The target is a protein phosphatase 2C domain-containing protein from Enterobacterales. The site is mostly helical, with neighbouring strands and loops.

Target sequence: MSSYYHFTSQGDRNENLDRFVYLECNGFNVSFIMDGFCNNTLDMHYVDYFVDVVSRGCLMQIDINHACDFVLSVVNAHDGADGKSTLSMVIYDDEVMKYISIGDSRIYFLDNKERTKDDSVAQRLVDSGFSHESSIPRHPYRNRLLKFVSRKSEHQELSFKDRRLNNSEKVVLCTDGFWCHCNDDVIWDMDTESKVSNAFSAVISGMLVPLDNVSVALLSI

Starting nanobody sequence: EVQLVESGGGLVQPGRSLTLSCAASGFPLSIGSVTWYRQAPGKQRELVAFIRGGVTVYADSVKGRFTISRDNAKNSIYLQMNSLRPEDTALYYCAALSGYYTGPNYENDYWGQGTQVTVSS

Structure prediction before any mutation:
Amino acid sequence: MSSYYHFTSQGDRNENLDRFVYLECNGFNVSFIMDGFCNNTLDMHYVDYFVDVVSRGCLMQIDINHACDFVLSVVNAHDGADGKSTLSMVIYDDEVMKYISIGDSRIYFLDNKERTKDDSVAQRLVDSGFSHESSIPRHPYRNRLLKFVSRKSEHQELSFKDRRLNNSEKVVLCTDGFWCHCNDDVIWDMDTESKVSNAFSAVISGMLVPLDNVSVALLSI
Amino acid sequence: EVQLVESGGGLVQPGRSLTLSCAASGFPLSIGSVTWYRQAPGKQRELVAFIRGGVTVYADSVKGRFTISRDNAKNSIYLQMNSLRPEDTALYYCAALSGYYTGPNYENDYWGQGTQVTVSS
């Protein structure tokens, strides 16, 4: 049995370009979080195109593998509206979970305390031994993204990763507006709605100025 | 006021073709998305075809036989249905979404009343 809890705030921005989706499809589920961004004011953002197309298209797919192929085809379609976004997505049935993360939104797998790595300059410096993992939230290059999704992006080598599905899986999806202001130790412990709500409230009320869009979701798989 | 009006349904023999139309008023279909659904008696409503921008998606049961298209000048969406089969018999609805995110559960903003397609000899 699957469920979710989701919290989002516009923060101090003029609009909220964070998106969270949870879909019950034909024998599988799809859930994803996006952090939309653009240098210009737009009437229609790429995130809204992506949410609409992927949500409708995944509902028409016959299984996980077709859904993954479809999502990759949308990422590479060179279609939709202007704007850019991160993408962190899980697709799962009773036996398997597949996931993909592009950019610096994150997937935290709570059962074994494992998370996706950011497609950012700061993460590359950590991976090369020049910085510590704990320095990423305050790193001057934290938000220098190496990959994102957009109408113009090219992703020739993208694939979903596989993960075995345990009983009672707990997964957290979040944008950088959340994880930059929430210690990983708190995130690893957020296995209930009340813990997620409390952590979200602490980020919002922590007098962090200016706040970005802030979004977090808990999936109980 | 937003209205979606389907037309083009009817009784046809197996193997023949029909074109359904969905005309919108009060809402430009060029900025949103349109889904054709169908519902046969005693069955759940199912998605048939979807269009937004340059992306089209079809249910496996109709892929290769149905084509969805848009005419922005007439603010209309069409469903060309070829090689019709008795199992395509259903009430066909168009539904539209304005294209703006409204939450994690994705729903259409507007629905038509439907047009009946009956395929029988």

Numbering runs sequentially along each chain, not by an antibody scheme. The target's helical surface presents charged D52 and R56 alongside hydrophobic V53, L59, M60 and F70. Every structure and binding outcome here is a computational estimate, and none has been measured. Each variant makes one edit to the incumbent, the best design so far.

Binder N108, in CDR3, hydrogen-bonds to target R56. Is the N108→L variant a stronger binder than the starting design?

No, it is predicted to be weaker. Leucine only grazes R56, and although binder S33 and T35 now reach that arginine, they apparently do not make up for the lost amide.

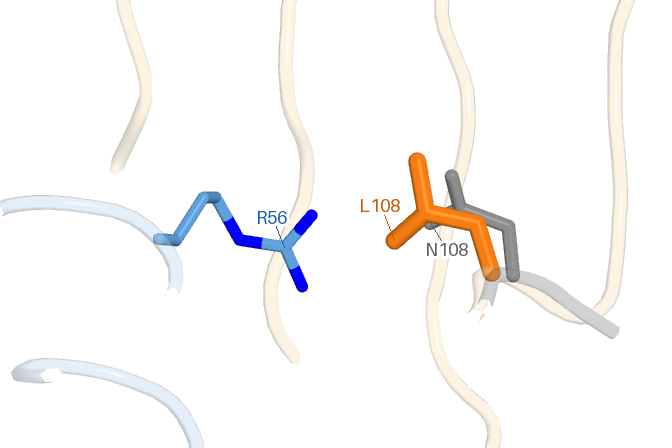
N108→L beside target R56, with the old side chain in gray, the new one in orange and the target in blue. Here and below, any dashes link polar atoms that lie close in one sampled model; some don't hold up in repeat predictions, and the text doesn't count them.

Binder F50, in CDR2, rests against target D52, V53 and R56. What would F50→W do to target engagement?

Engagement is predicted to be far weaker. The variant cannot be placed reliably on the target, perhaps because the larger indole does not fit where the phenyl ring sits.

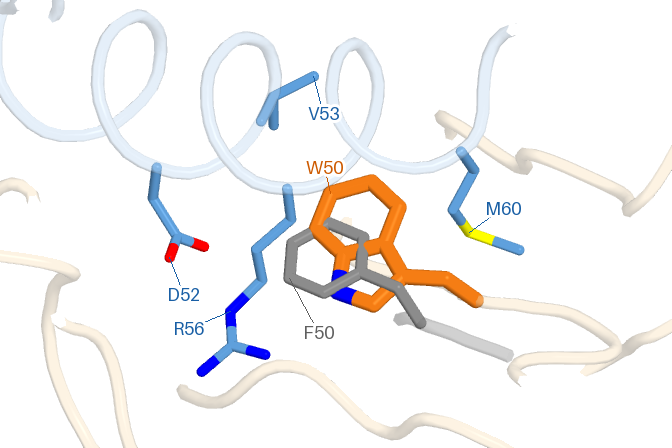
F50→W with target D52, V53, R56 and M60.

Binder Y106, in CDR3, lies against target V51, D52, S55 and R56 and hydrogen-bonds to D52. Would Y106→D leave the nanobody binding any differently from the incumbent?

Yes, it is expected to bind far more weakly. No trustworthy pose emerges. A likely cause is that aspartate removes hydrophobic surface while bringing a negative charge near target D52.

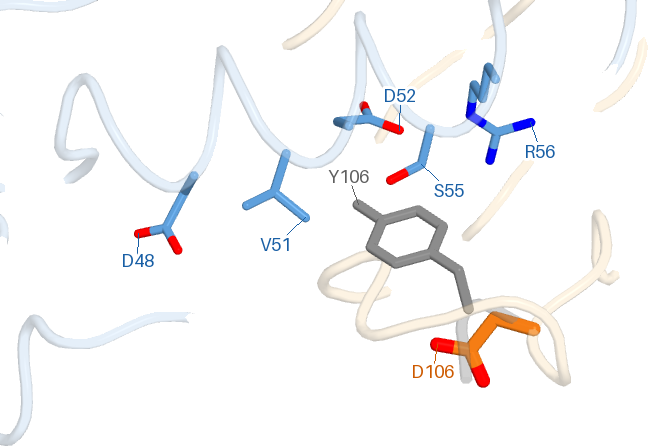
Y106→D with target D48, V51, D52, S55 and R56.

True or false: Y106→F, which keeps that ring but drops the hydroxyl available to target D52, would boost affinity.

False; predicted affinity stays level, and the incumbent stands. Phenylalanine touches target S55 and R56 without the bond to D52, and nearby CDR3 residues lose hydrogen bonds to target Y4 and Y22. The hydroxyl seems dispensable.

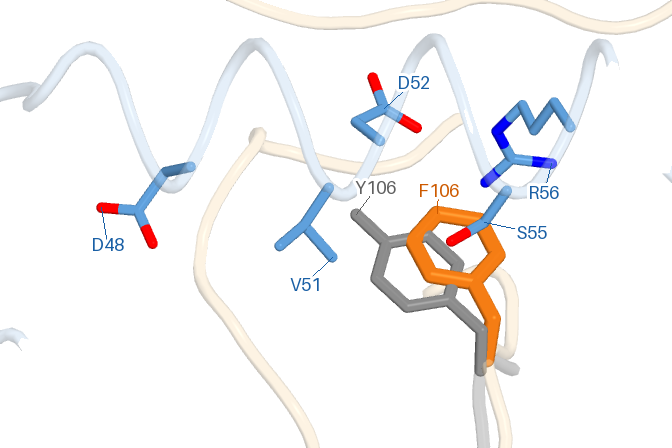
Y106→F with target D48, V51, D52, S55 and R56.

Suppose N108→W replaces the binder asparagine that hydrogen-bonds to target R56. Would that be an upgrade for binding?

No, it is a large predicted downgrade. With no dependable pose, the new contacts are unknown, but a bulky ring is plausibly a poor substitute for a small amide.

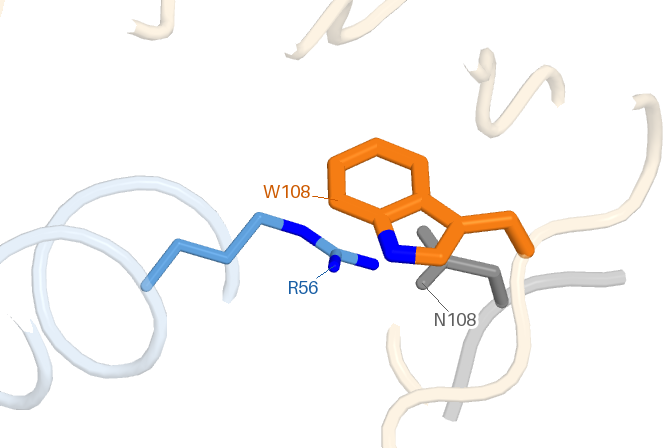
N108→W beside target R56.

Binder G54, in CDR2, hydrogen-bonds through its backbone to target D79. Is the G54→S variant a stronger binder than the incumbent?

Yes, it is predicted to be stronger, and the edit is carried forward. Serine keeps the backbone bond and adds one from its side chain. The gain probably comes from offering this loop carboxylate another donor at little cost in space.

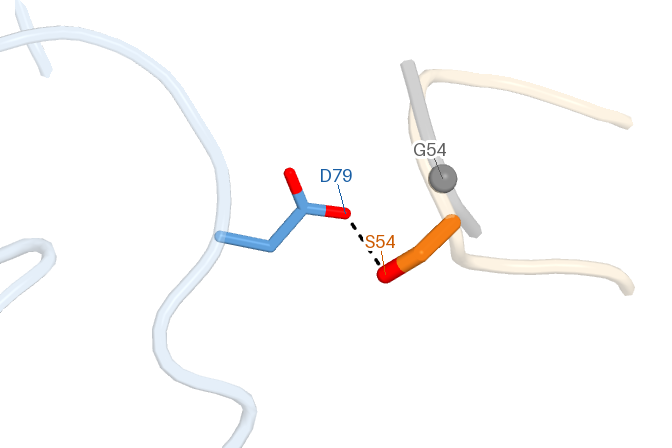
G54→S beside target D79.

In the new incumbent, binder Y106 still lies against target V51, D52, S55 and R56. What consequence would Y106→L have for engagement?

Stronger engagement is predicted, so L106 joins S54 in the incumbent. Leucine contacts target D52 and R56, and binder framework residue Y37 gains a hydrogen bond to R56. A smaller hydrophobic side chain may cover the helix while leaving the arginine room to meet other partners.

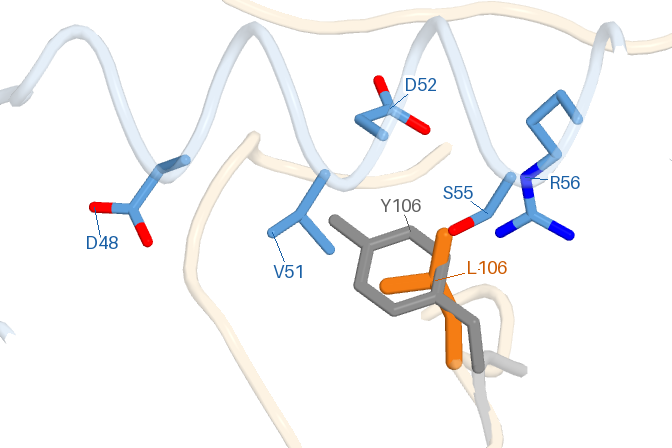
Y106→L with target D48, V51, D52, S55 and R56.

Binder N108 retains its hydrogen bond to target R56. Would N108→Q make the nanobody bind any differently?

No, computed binding is essentially unchanged, and N108 stays. Glutamine leans on target R56 without the hydrogen bond, while that arginine trades its bond to binder Y37 for one to the backbone of L106. Keeping an amide may be what makes the edit tolerable.

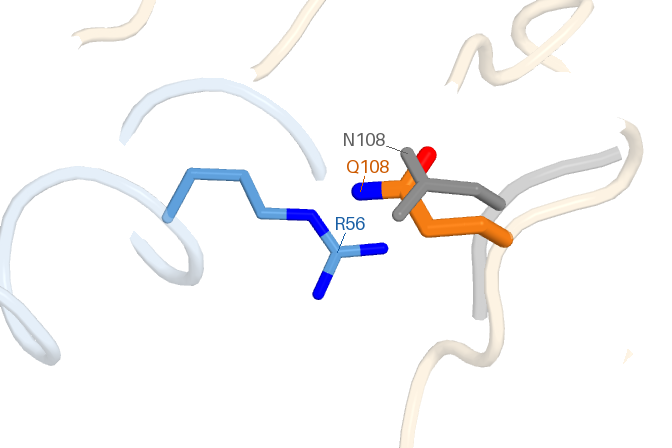
N108→Q beside target R56.

Binder L106 contacts target D52 and R56. True or false: L106→V would raise affinity.

False; modelled affinity is about the same, and leucine is retained. Valine touches target S55 instead, binder Y101 regains contact with target F20, and binder Y37 loses its bond to R56. Either aliphatic residue seems to serve, so the Y37 bond is unlikely to be essential.

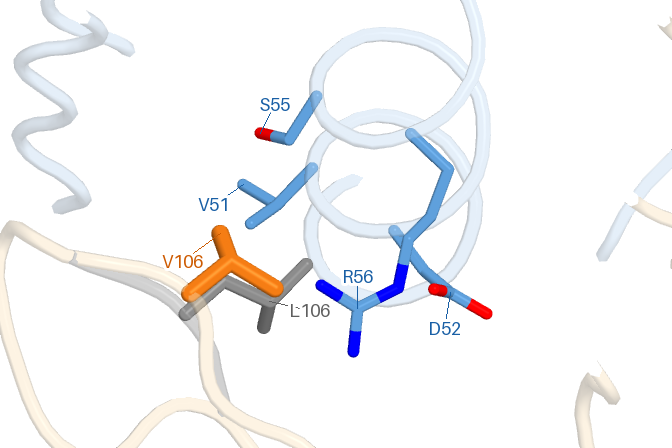
L106→V with target V51, D52, S55 and R56.

Binder R52, in CDR2, sits against target Y49, D52 and V53 and forms a salt bridge with that aspartate. Would swapping in R52→M be an upgrade?

No, the prediction is a steep downgrade. No reliable bound arrangement is found. Methionine is long and flexible but uncharged, which points to the missing salt bridge as the cause.

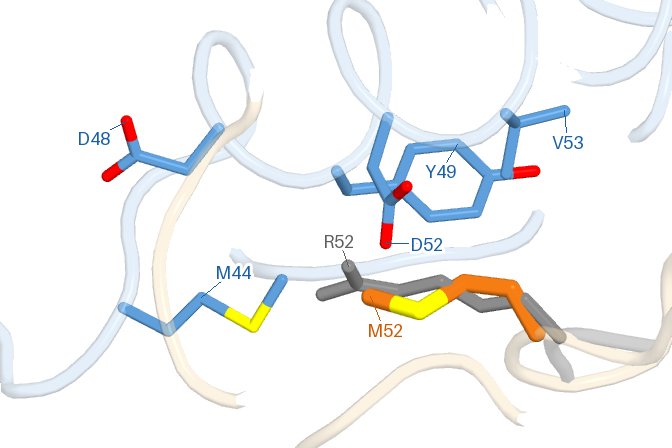
R52→M with target M44, D48, Y49, D52 and V53.

R52→N puts a short amide in place of the same salt-bridging arginine. Is this variant a stronger binder than the incumbent?

No, it is predicted to be far weaker. Asparagine still touches target Y49 and V53 and hydrogen-bonds to D52, but binder Y101 loses its hold on target R19 and F20. A neutral hydrogen bond apparently cannot replace arginine's charge and reach.

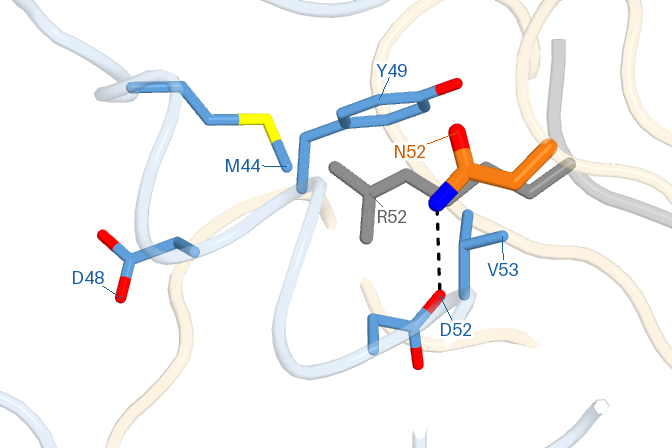
R52→N with target M44, D48, Y49, D52 and V53.

Binder N105, in CDR3, hydrogen-bonds to target Y4. How would N105→W affect engagement?

Weaker engagement is expected. Tryptophan only brushes Y4, although binder L106 picks up contact with target L59. The edit seems to give up a polar contact without finding a surface for the large ring to cover.

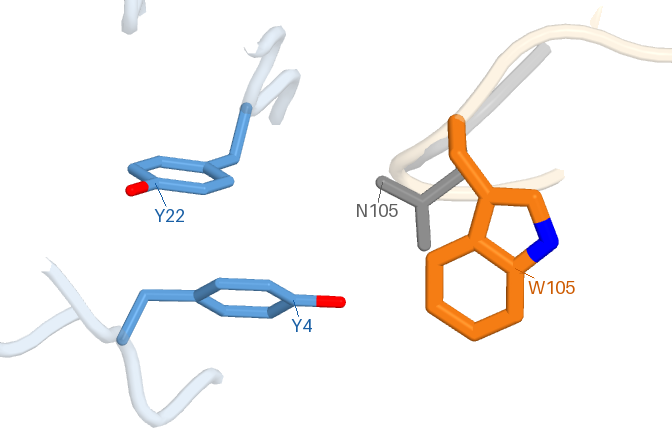
N105→W with target Y4 and Y22.

N108→T exchanges the binder amide that bonds to target R56 for a branched, hydroxyl-bearing side chain. Would the nanobody bind any differently?

Yes, far more weakly, according to the prediction. Threonine still hydrogen-bonds to R56, and the only contact lost is between binder F50 and target D52. The contacts do not explain so large a drop.

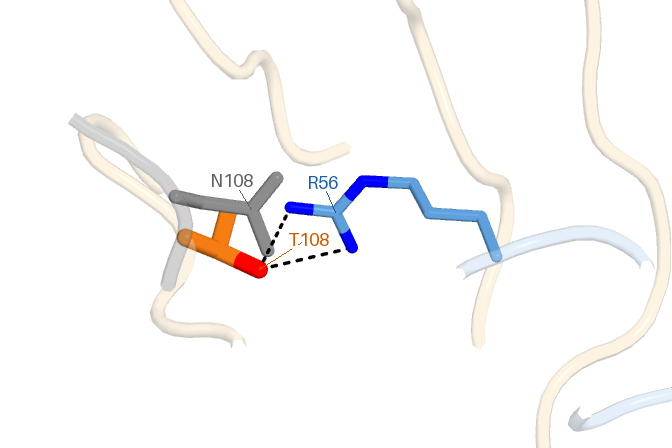
N108→T beside target R56.

Binder Y100, in CDR3, makes only glancing contact with target D43 and M44. True or false: Y100→G would boost affinity.

True, predicted affinity rises sharply, and this variant becomes the incumbent. Glycine itself scarcely reaches target D48, but the contacts around it shift. Binder I31 meets target M44, binder Y101 meets target D48, and binder T102 hydrogen-bonds to target R56, while CDR3 gives up contacts with target F20. Removing a poorly engaged ring and freeing the backbone may let the loop settle closer to the helix.

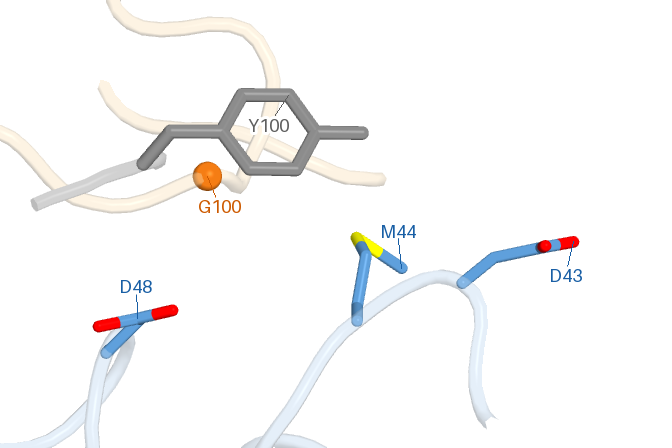
Y100→G with target D43, M44 and D48.

Next door, binder G99 lightly touches target M44 and D48. Suppose G99→E is swapped in. Would that be an upgrade?

No, it is a large computed downgrade, and G99 stays. Glutamate hardly engages target D43 and M44, and binder I31 loses its contact with M44. The new charge may be repelled by target D43 and D48, or the loop may need glycine's flexibility; this variant cannot separate the two.

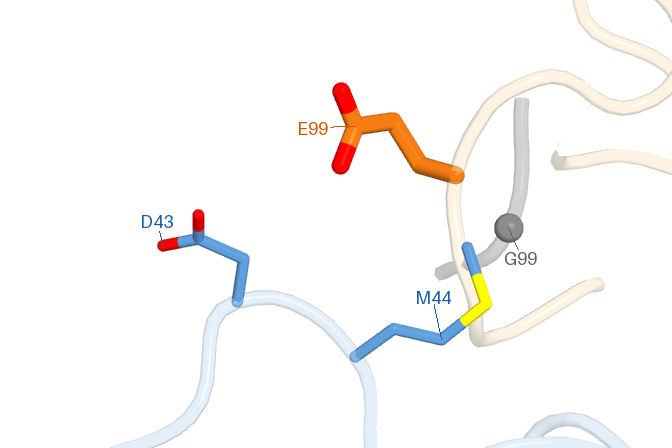
G99→E with target D43 and M44.

The best design overall carries G54→S, Y106→L and Y100→G. It is predicted to bind far better than the start, with a confidently modelled interface.

Final nanobody sequence: EVQLVESGGGLVQPGRSLTLSCAASGFPLSIGSVTWYRQAPGKQRELVAFIRGSVTVYADSVKGRFTISRDNAKNSIYLQMNSLRPEDTALYYCAALSGGYTGPNLENDYWGQGTQVTVSS

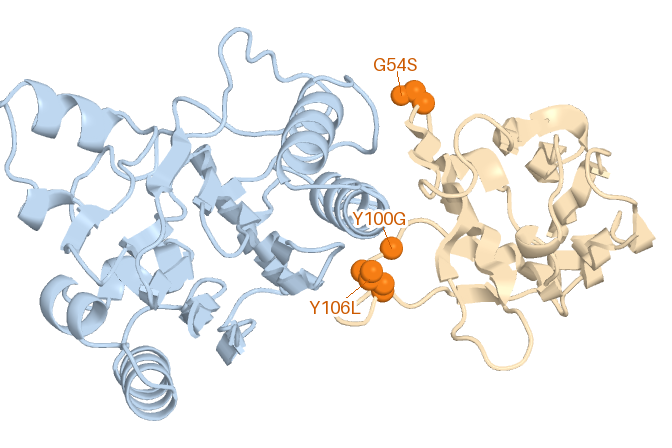
The final complex, with the target in pale blue, the binder in pale orange and the side chains that differ from the start as orange spheres.

The predictions favor a binder centred on target D52, V53 and R56. In CDR2, they favor arginine at binder position 52 for the salt bridge, phenylalanine at 50 against the helix, and a small hydrogen-bond donor, serine, at 54 for target D79. Binder L47, V55 and V57 cover hydrophobic surface that includes target M60 and F70, though no variant tests them.

In the binder's CDR3, the predictions favor glycines at 99 and 100, leucine or valine at 106, asparagine over tryptophan at 105, and an amide side chain at 108, where a hydrogen bond to target R56 is not enough by itself. They argue against neutral replacements for binder R52, tryptophan at 50, 105 or 108, leucine or threonine at 108, and acidic residues at 99 or 106, close to the target's own aspartates.